Scientist: Which surface of the target, hydroxypyruvate isomerase from Gammaproteobacteria, does this 84-residue minibinder cover?

The target sequence is MLMKEDILLLIEPINHFDIPGFHLTGTRQALKLIDDVSCCNLKIQYDIYHMQRMEGELTNTMTQWADKIGHLQIADNPHRGEPGTGEINYEYLFTVIENSDYNGWVGCEYKPQTTTEAGLRWMDPYR

The starting binder is QHVIEHRVGRNQAKLWFQDDNGQPILLVTILRRDDDDDDDDDDYPLNVFKSDDLGLTLYFVLDSDGNIRVYDADGNLLVVVEAQ

Predicted starting complex, target first:
């Protein structure tokens, strides 16, 4: 044992349509990884945009596994815009989350789209 | 495996792991909590992340400046998560 600190580790399933070949793409896979890893503070970052693309069943998944989810990320589908700009009923989804055992944070990681779209080039810091 | 760190917000770091072709395969986010009270015991420290399936081991070390240093199994420094 080295040092102890207030650290939360999050693994995030990411849809393999945006990142082909990404290893962790689903909630069930993430749960297996958490069970296999010998660590006490590992939880899922549940990204609603990604999981809508990969598996659906958003509220059922979040309520069933609320104790394994340490962070919720939100964006709308299909364009990854702000909640309310797409197909996900966030009003209903937030009602379910508020009544669930989930007591972690909700984060927003989406870009306001300008017409300068990142479509010029997908850029990765290693380029 | 290679890692690319992306810092998003305070007390947070993202570790992107890639295969030998540069293909991203895993994202691990390290979230450091402030001393604000929390309602649960989720603040237990994490010293080691080890996955045999991924062949991945991470060691976490608190340095004298209060930063968290993350090392791979070979002792290479991957990222520093700054305090605050």
């Amino acid at each position: 044992m080295l040092m102890k600190e207030d650290i939360l580790l999050l693994i995030e399933p990411i849809n393999h349509f945006d990142i082909p070949g990404f290893h962790l793409t689903g909630t069930r896979q993430a749960l297996k990884l958490i069970d296999d890893v010998s660590c006490c503070n590992l939880k899922i970052q549940y990204d609603i945009y990604h999981m809508q693309r990969m598996e659906g069943e958003l509220t059922n998944t979040m309520t069933q596994w609320a104790d394994k989810i340490g962070h919720l990320q939100i964006a709308d589908n299909p364009h990854r815009g702000e909640p309310g700009t797409g197909e996900i009923n966030y009003e209903y989804l937030f009602t379910v989350i508020e009544n669930s055992d989930y007591n972690g944070w909700v984060g927003c990681e989406y870009k306001p789209q300008t017409t300068t779209e990142a479509g010029l080039r997908w850029m990765d810091p290693y380029r | 495996q290679h890692v690319i760190e992306h810092r998003v917000g305070r007390n947070q770091a993202k570790l992107w792991f890639q295969d030998d072709n540069g293909q991203p395969i895993l994202l691990v986010t390290i979230l450091r909590r402030d001393d604000d009270d929390d309602d649960d015991d989720d603040d237990y420290p994490l010293n080691v992340f080890k996955s045999d399936d991924l062949g991945l081991t991470l060691y976490f070390v608190l340095d004298s400046d209060g930063n968290i240093r993350v090392y791979d199994a070979d002792g290479n420094l991957l990222v520093v998560v700054e305090a605050q």

Colleague: It covers a strand, nearby loops and part of a helix. The binder's third strand makes backbone hydrogen bonds with target Leu8 and Leu10, while binder Trp16 rests against target Ile14, Ile19 and Phe22. Every structure and binding outcome here is computed rather than measured. Each trial alters the parent, the best design so far, and only an improvement replaces it.

Scientist: Does p.Leu31Ala weaken or strengthen the binder's grip?

Colleague: Neither; the predicted grip is essentially unchanged. Binder Ala31 loses leucine's packing against target Leu8, and the pose shifts. The backbone hydrogen bond to Leu8 needs no large side chain and survives, which may explain the tolerance.

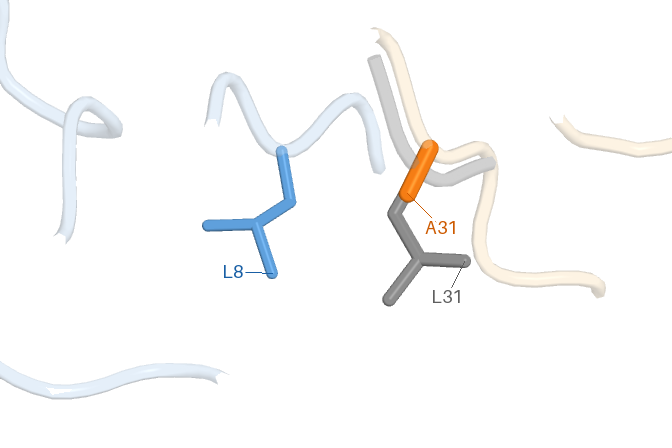
The change p.Leu31Ala is shown with the old side chain gray, the new one orange and target Leu8 blue. Throughout, dashed lines are the polar contacts of just the one model drawn; only those that persist from model to model count as bonds in the text.

Scientist: Does p.Lys50Thr improve or worsen binding?

Colleague: It improves predicted binding, giving a new parent. On the binder's fourth strand, lysine only grazes target Asp36, Val37 and Ser38, and threonine grazes just Asp36. The benefit may be indirect: the pose shifts, and binder Lys14 gains a salt bridge with target Glu12.

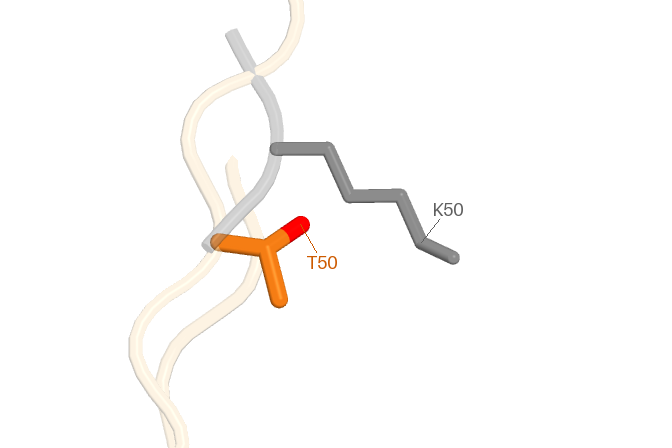
The change p.Lys50Thr is shown, with no target residue close enough to draw.

Scientist: Does p.His6Gln/p.Asn47Val/p.Phe49Leu/p.Asp52Ser lose or gain affinity relative to the parent?

Colleague: Neither gain nor loss is predicted. Binder positions 6 and 52 have no stable target contact before or after. Binder Val47 lies against target Leu9 as asparagine does, while the smaller Leu49 keeps target Leu33 but loses Leu42.

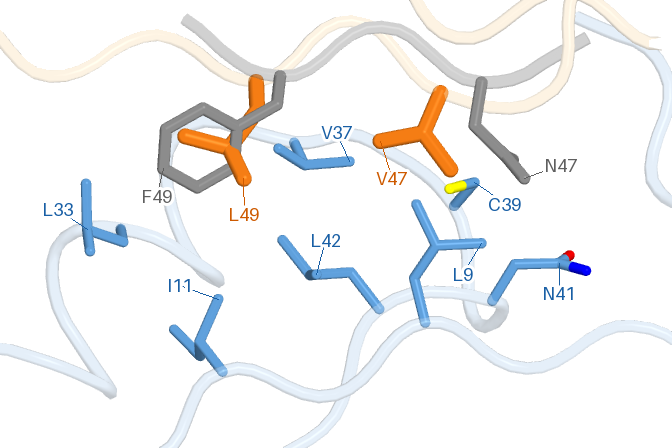
The changes p.Asn47Val/p.Phe49Leu appear with target Leu9, Leu33, Val37 and Leu42.

Scientist: Does p.Lys14Arg loosen or tighten the grip?

Colleague: Neither; the modelled grip stays about the same. Lysine, on the binder's second strand, forms salt bridges with target Glu12 and Glu109. Arginine retains the positive charge but pairs only with Glu12, suggesting that the Glu109 bridge is dispensable.

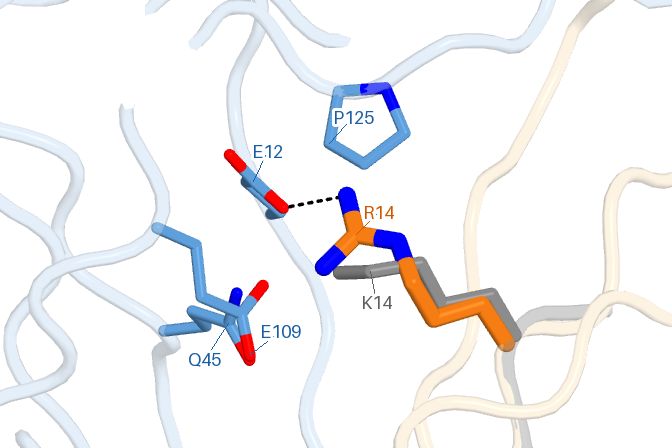
The change p.Lys14Arg appears with target Glu12, Gln45 and Glu109.

Scientist: Is binding better or worse with p.Arg32Gly/p.Asn47Asp?

Colleague: Worse, by prediction. Binder position 32 only skims the target either way, and Asp47 keeps target Leu9 and adds Cys39. Binder Tyr44 and Leu46 also gain packing, so the contacts don't explain the loss. Glycine may loosen the strand, or aspartate's charge may suit its nonpolar neighbours poorly.

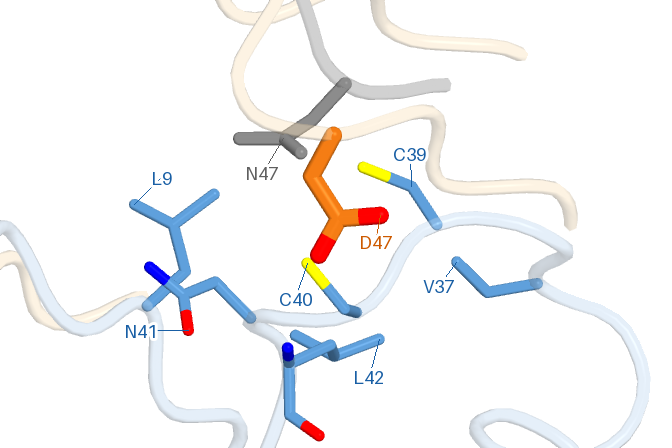
The change p.Asn47Asp appears with target Leu9, Val37 and Cys39.

Scientist: Does affinity fall or rise with p.Ile4Thr/p.Gln23Met?

Colleague: Neither, as computed. Binder position 4 makes no lasting target contact in either form. Binder Gln23 hydrogen-bonds to the backbone of target Pro20, whereas methionine merely brushes that residue, so this bond seems not to be essential.

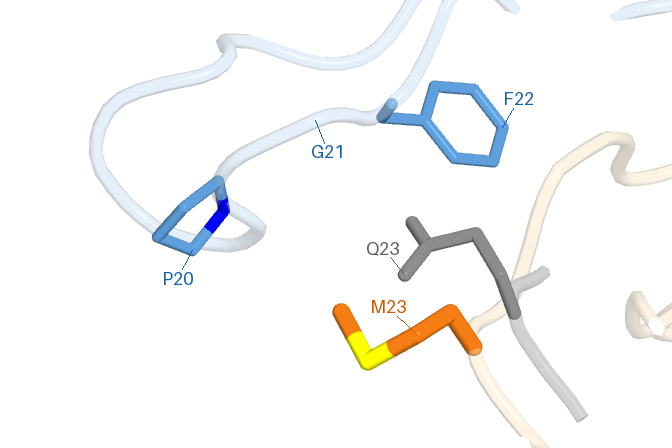
The change p.Gln23Met appears with target Pro20, Gly21 and Phe22.

Scientist: Does p.Lys14Ile weaken or strengthen the grip?

Colleague: It weakens the predicted grip. Uncharged isoleucine loses the salt bridges to target Glu12 and Glu109 and finds no stable contact instead. The pose also shifts, bringing binder Asp53 near the like charge of target Asp36. Since arginine is tolerated here, positive charge is probably what matters.

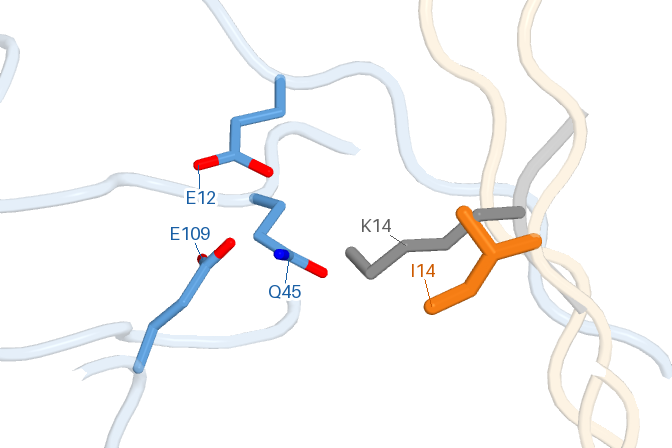
The change p.Lys14Ile appears with target Glu12, Gln45 and Glu109.

Scientist: Does p.Val28Tyr/p.Leu31Met/p.Phe49Tyr/p.Ile68Glu improve or worsen binding?

Colleague: It worsens modelled binding. Binder Tyr28 presses against target Leu9 and Ile11, which valine only grazes. Binder Met31 trades packing on target Leu8 for His71, and binder Tyr49 leaves target Leu33 and Leu42 for Leu9. Binder Glu68 puts a charge against nonpolar target Ile7. The pose shifts, adding hydrogen bonds elsewhere but breaking binder Lys14's salt bridges. No single change can be blamed.

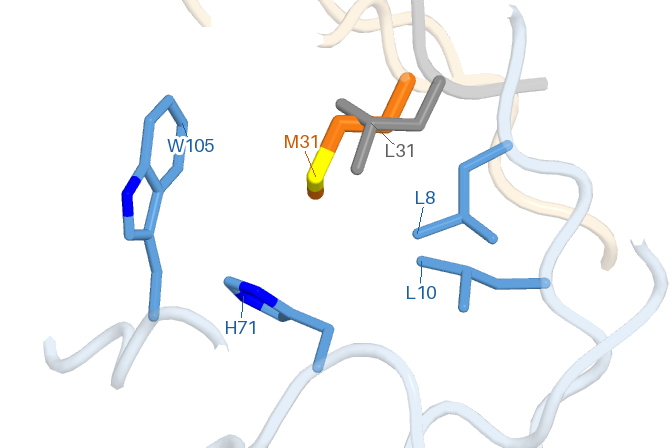
The change p.Leu31Met appears with target Leu8, Leu10 and His71.

Scientist: Does p.Lys14Arg/p.Asn47Val lose or gain affinity?

Colleague: It gains predicted affinity and becomes the parent. Binder Arg14 keeps only the bridge to target Glu12, Val47 adds target Cys39 to its Leu9 contact, and binder Phe49 loses target Leu33. Arginine alone looks neutral, so valine probably contributes, being nonpolar and well suited to strands. Yet valine also appears in an earlier neutral combination, so its benefit may depend on context.

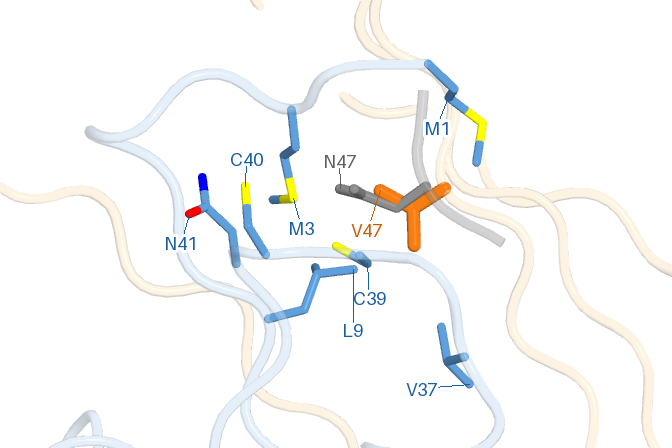
The change p.Asn47Val appears with target Leu9, Val37 and Cys39.

Scientist: Is the grip weaker or stronger with p.His6Glu?

Colleague: Neither; the computed grip is much the same. This position on the binder's first strand has no steady partner on the target with either side chain. Binder Leu46 picks up target Ile7 without evident benefit.

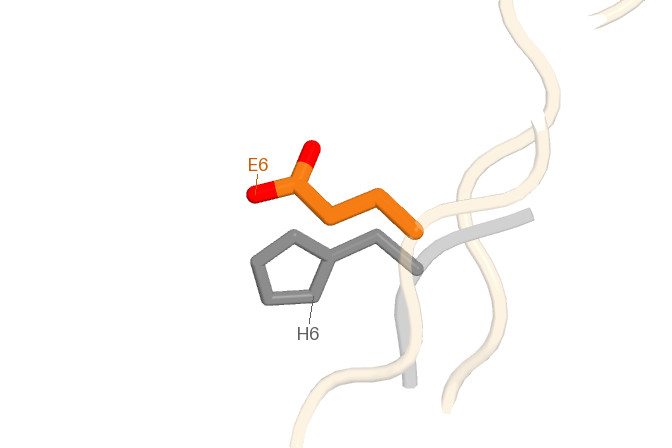
The change p.His6Glu is shown, with no target residue near enough to draw.

Scientist: Does p.Arg14Asn/p.Ile30Leu help or hurt binding?

Colleague: It hurts predicted binding. Binder position 30 sits against target Leu9 either way, but the short, neutral Asn14 loses the salt bridge to target Glu12. That fits the earlier isoleucine result at position 14, although an effect of binder Leu30 cannot be excluded.

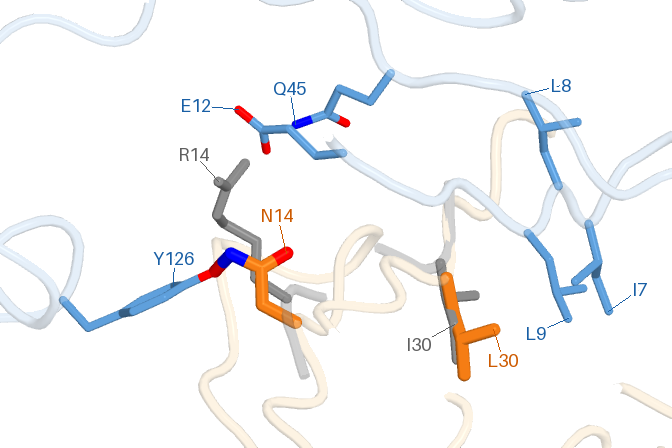
The changes p.Arg14Asn/p.Ile30Leu appear with target Ile7, Leu9 and Glu12.

Scientist: Does p.Gln1Leu/p.Gln12Arg/p.Leu26Phe/p.Phe49Leu lose or gain affinity?

Colleague: It gains affinity in the prediction and becomes the parent. Binder Leu26 only brushes target Ile11 and Phe22, whereas the larger phenylalanine nestles against target Ile11, Leu24 and Leu33. Next door, binder Ile25 gains packing and a backbone hydrogen bond with target His23, and binder Pro24 moves from target Phe22 to Ile19. Binder position 1 still lacks stable contact, 12 still skims target His71, and 49 retains target Val37 and Leu42. An aromatic ring filling a hydrophobic patch is a plausible explanation, but this trial doesn't isolate it.

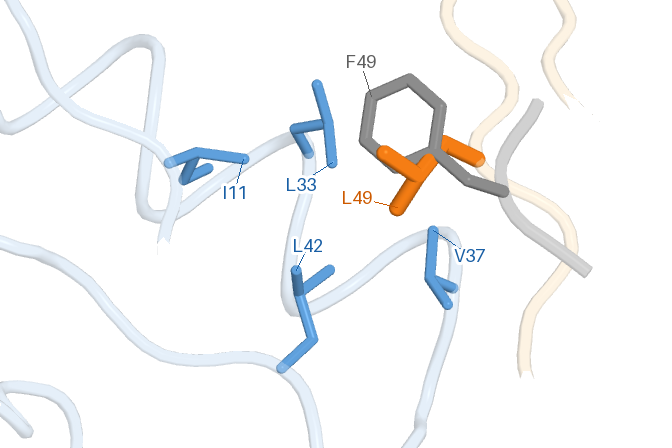
The change p.Phe49Leu appears with target Ile11, Leu33, Val37 and Leu42.

Scientist: Does p.Asp36Ser weaken or strengthen the grip?

Colleague: Neither; the expected grip is essentially unchanged. This binder loop position holds no steady target contact with or without its charge. Elsewhere, binder Tyr44 gains target Lys4 and binder Leu49 loses target Val37.

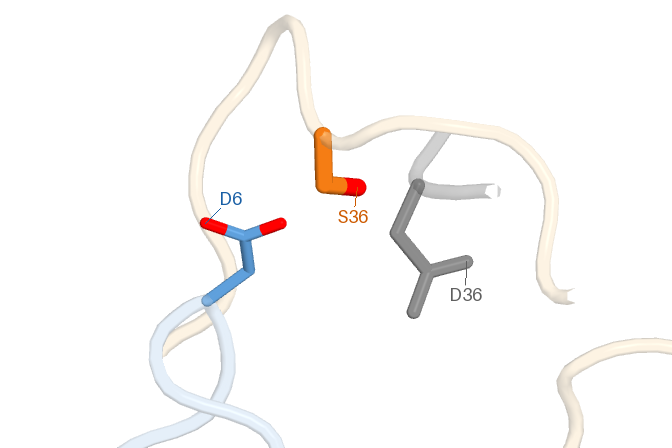
The change p.Asp36Ser appears with target Asp6.

Scientist: Does p.Leu31Glu/p.Asp36Ser improve or worsen binding?

Colleague: Neither; it looks neutral in the prediction. Binder Glu31 keeps the backbone bond to target Leu8 and the packing against Leu10. It loses side-chain contact with Leu8 but hydrogen-bonds to target His71, which may compensate. Binder position 36 remains without a stable partner.

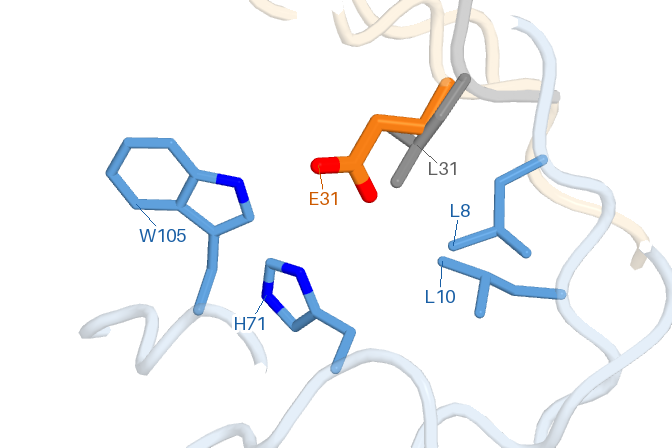
The change p.Leu31Glu appears with target Leu8, Leu10 and His71.

Scientist: Does p.Ile25Val/p.Leu31Ala/p.Arg32Ala/p.Leu46Met lose or gain affinity?

Colleague: It loses computed affinity. Binder Val25 preserves the contacts with target His23, and binder position 46 has no steady contact either way. Binder Ala31 loses target Leu10, and binder Ala32 gives up arginine's packing against target Ile7. Elsewhere, binder Arg12 gains target His71 while Leu49 loses target Val37. Trimming several side chains along one strand may remove too much packing, though their separate effects are unknown.

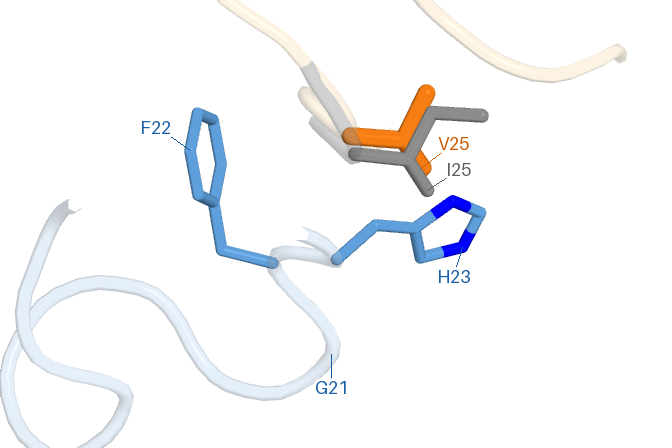
The change p.Ile25Val appears with target Gly21, Phe22 and His23.

Scientist: Does p.Gln23Asn/p.Ile30Glu/p.Asp36Ser/p.Asp53Asn loosen or tighten the grip?

Colleague: It loosens the predicted grip greatly. Binder Asn23 loses the hydrogen bond to target Pro20, and binder Asn53 loses a glancing contact with target Lys32, while binder Ser36 gains contacts with target Lys4 and Glu5. Binder Glu30 presses against target Leu9, which isoleucine only skims in the parent. Burying a charge there could be costly, and other trials tolerate both Ser36 and losing the Pro20 bond. That makes Glu30 a suspect, though unproven.

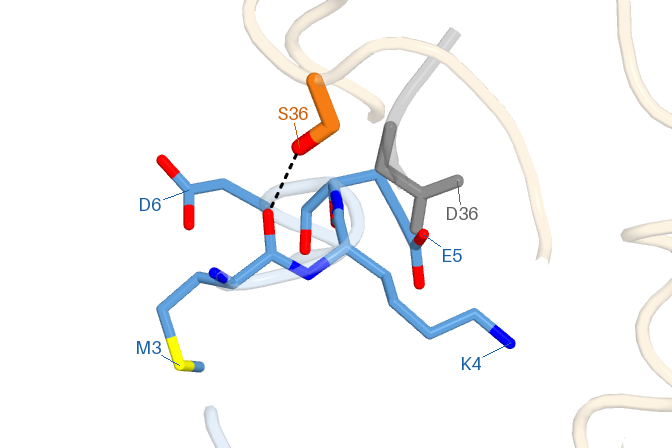
The change p.Asp36Ser appears with target Lys4, Glu5 and Asp6, the old binder laid onto the new pose.

Scientist: Is binding better or worse with p.Ile25Ala/p.Leu31Val/p.Asp53Asn/p.Phe60Met?

Colleague: Worse, as modelled. Binder Ala25 and Met60 still meet target His23 and Leu9 respectively, and binder Asn53 grazes target Gln29 instead of Lys32. Binder Val31 keeps its backbone bond but stops packing against target Leu8. Binder Gln23 also loses its bond to target Pro20, and binder Val28 loses target Leu9. Thinner hydrophobic coverage may be responsible.

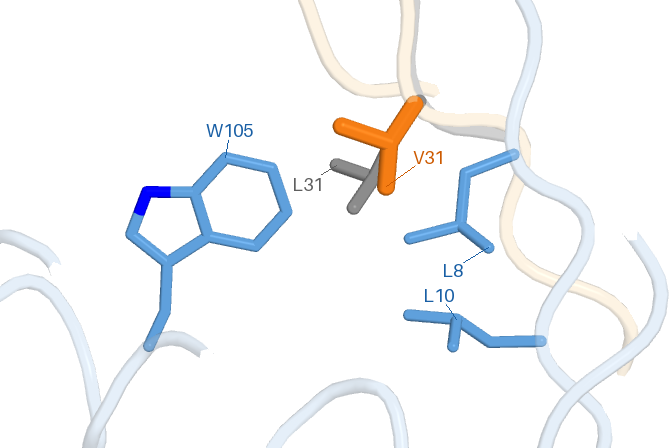
The change p.Leu31Val appears with target Leu8, Leu10 and Trp105.

Scientist: Does affinity fall or rise with p.His6Glu/p.Tyr44Lys?

Colleague: Neither, according to the prediction. Binder position 6 again makes no stable contact. Binder Lys44 loses tyrosine's packing against target Met3, which suggests that this contact contributes little.

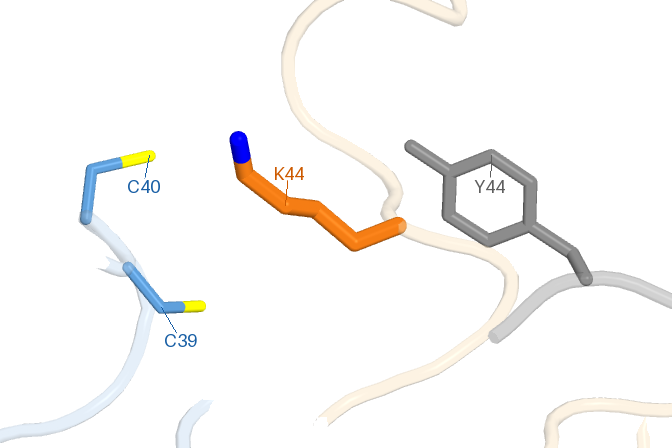
The change p.Tyr44Lys appears with target Cys39 and Cys40, the old binder laid onto the new pose.

Scientist: Which design is best overall?

Colleague: The one carrying p.Gln1Leu/p.Gln12Arg/p.Lys14Arg/p.Leu26Phe/p.Asn47Val/p.Phe49Leu/p.Lys50Thr. Its predicted binding is far better than the starting binder's, and its interface is modelled with confidence.

Its sequence is LHVIEHRVGRNRARLWFQDDNGQPIFLVTILRRDDDDDDDDDDYPLVVLTSDDLGLTLYFVLDSDGNIRVYDADGNLLVVVEAQ

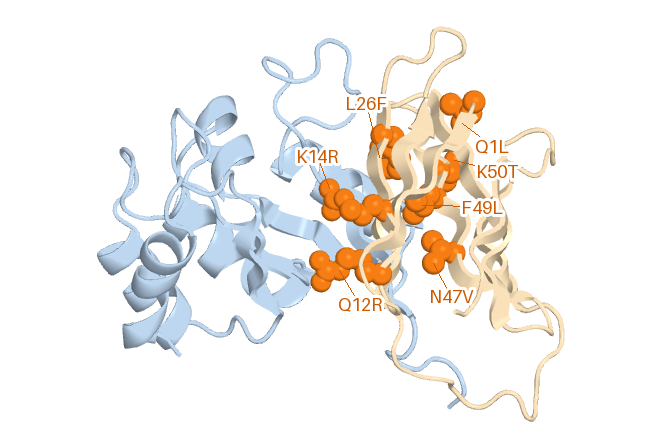
The whole final complex shows the target in pale blue and the binder in pale orange, with side chains that differ from the start as orange spheres.

Scientist: What does this target want from a binder?

Colleague: The predictions favor backbone pairing surrounded by hydrophobic side chains. Binder positions 25, 29, 31 and 33 hydrogen-bond to the backbones of target His23, Leu10, Leu8 and Asp6 respectively. Binder Trp16 covers target Ile14, Ile19 and Phe22, and aromatic Phe26 covers target Ile11, Leu24 and Leu33. Binder Val47 and Leu49 meet target Cys39, Val37 and Leu42, while binder Val28, Phe60, Leu62 and Ile68 shield target Leu9 and Ile7. Much of this rests on modelled contacts or combined changes. The clearest individual preference is for a positive side chain at binder position 14, facing target Glu12.

There appears to be latitude at binder positions 6, 36 and 44, and some at 31. The predictions argue against removing the charge at 14 and, less certainly, against acidic side chains at 30, 47 or 68, or shrinking several packing side chains at once.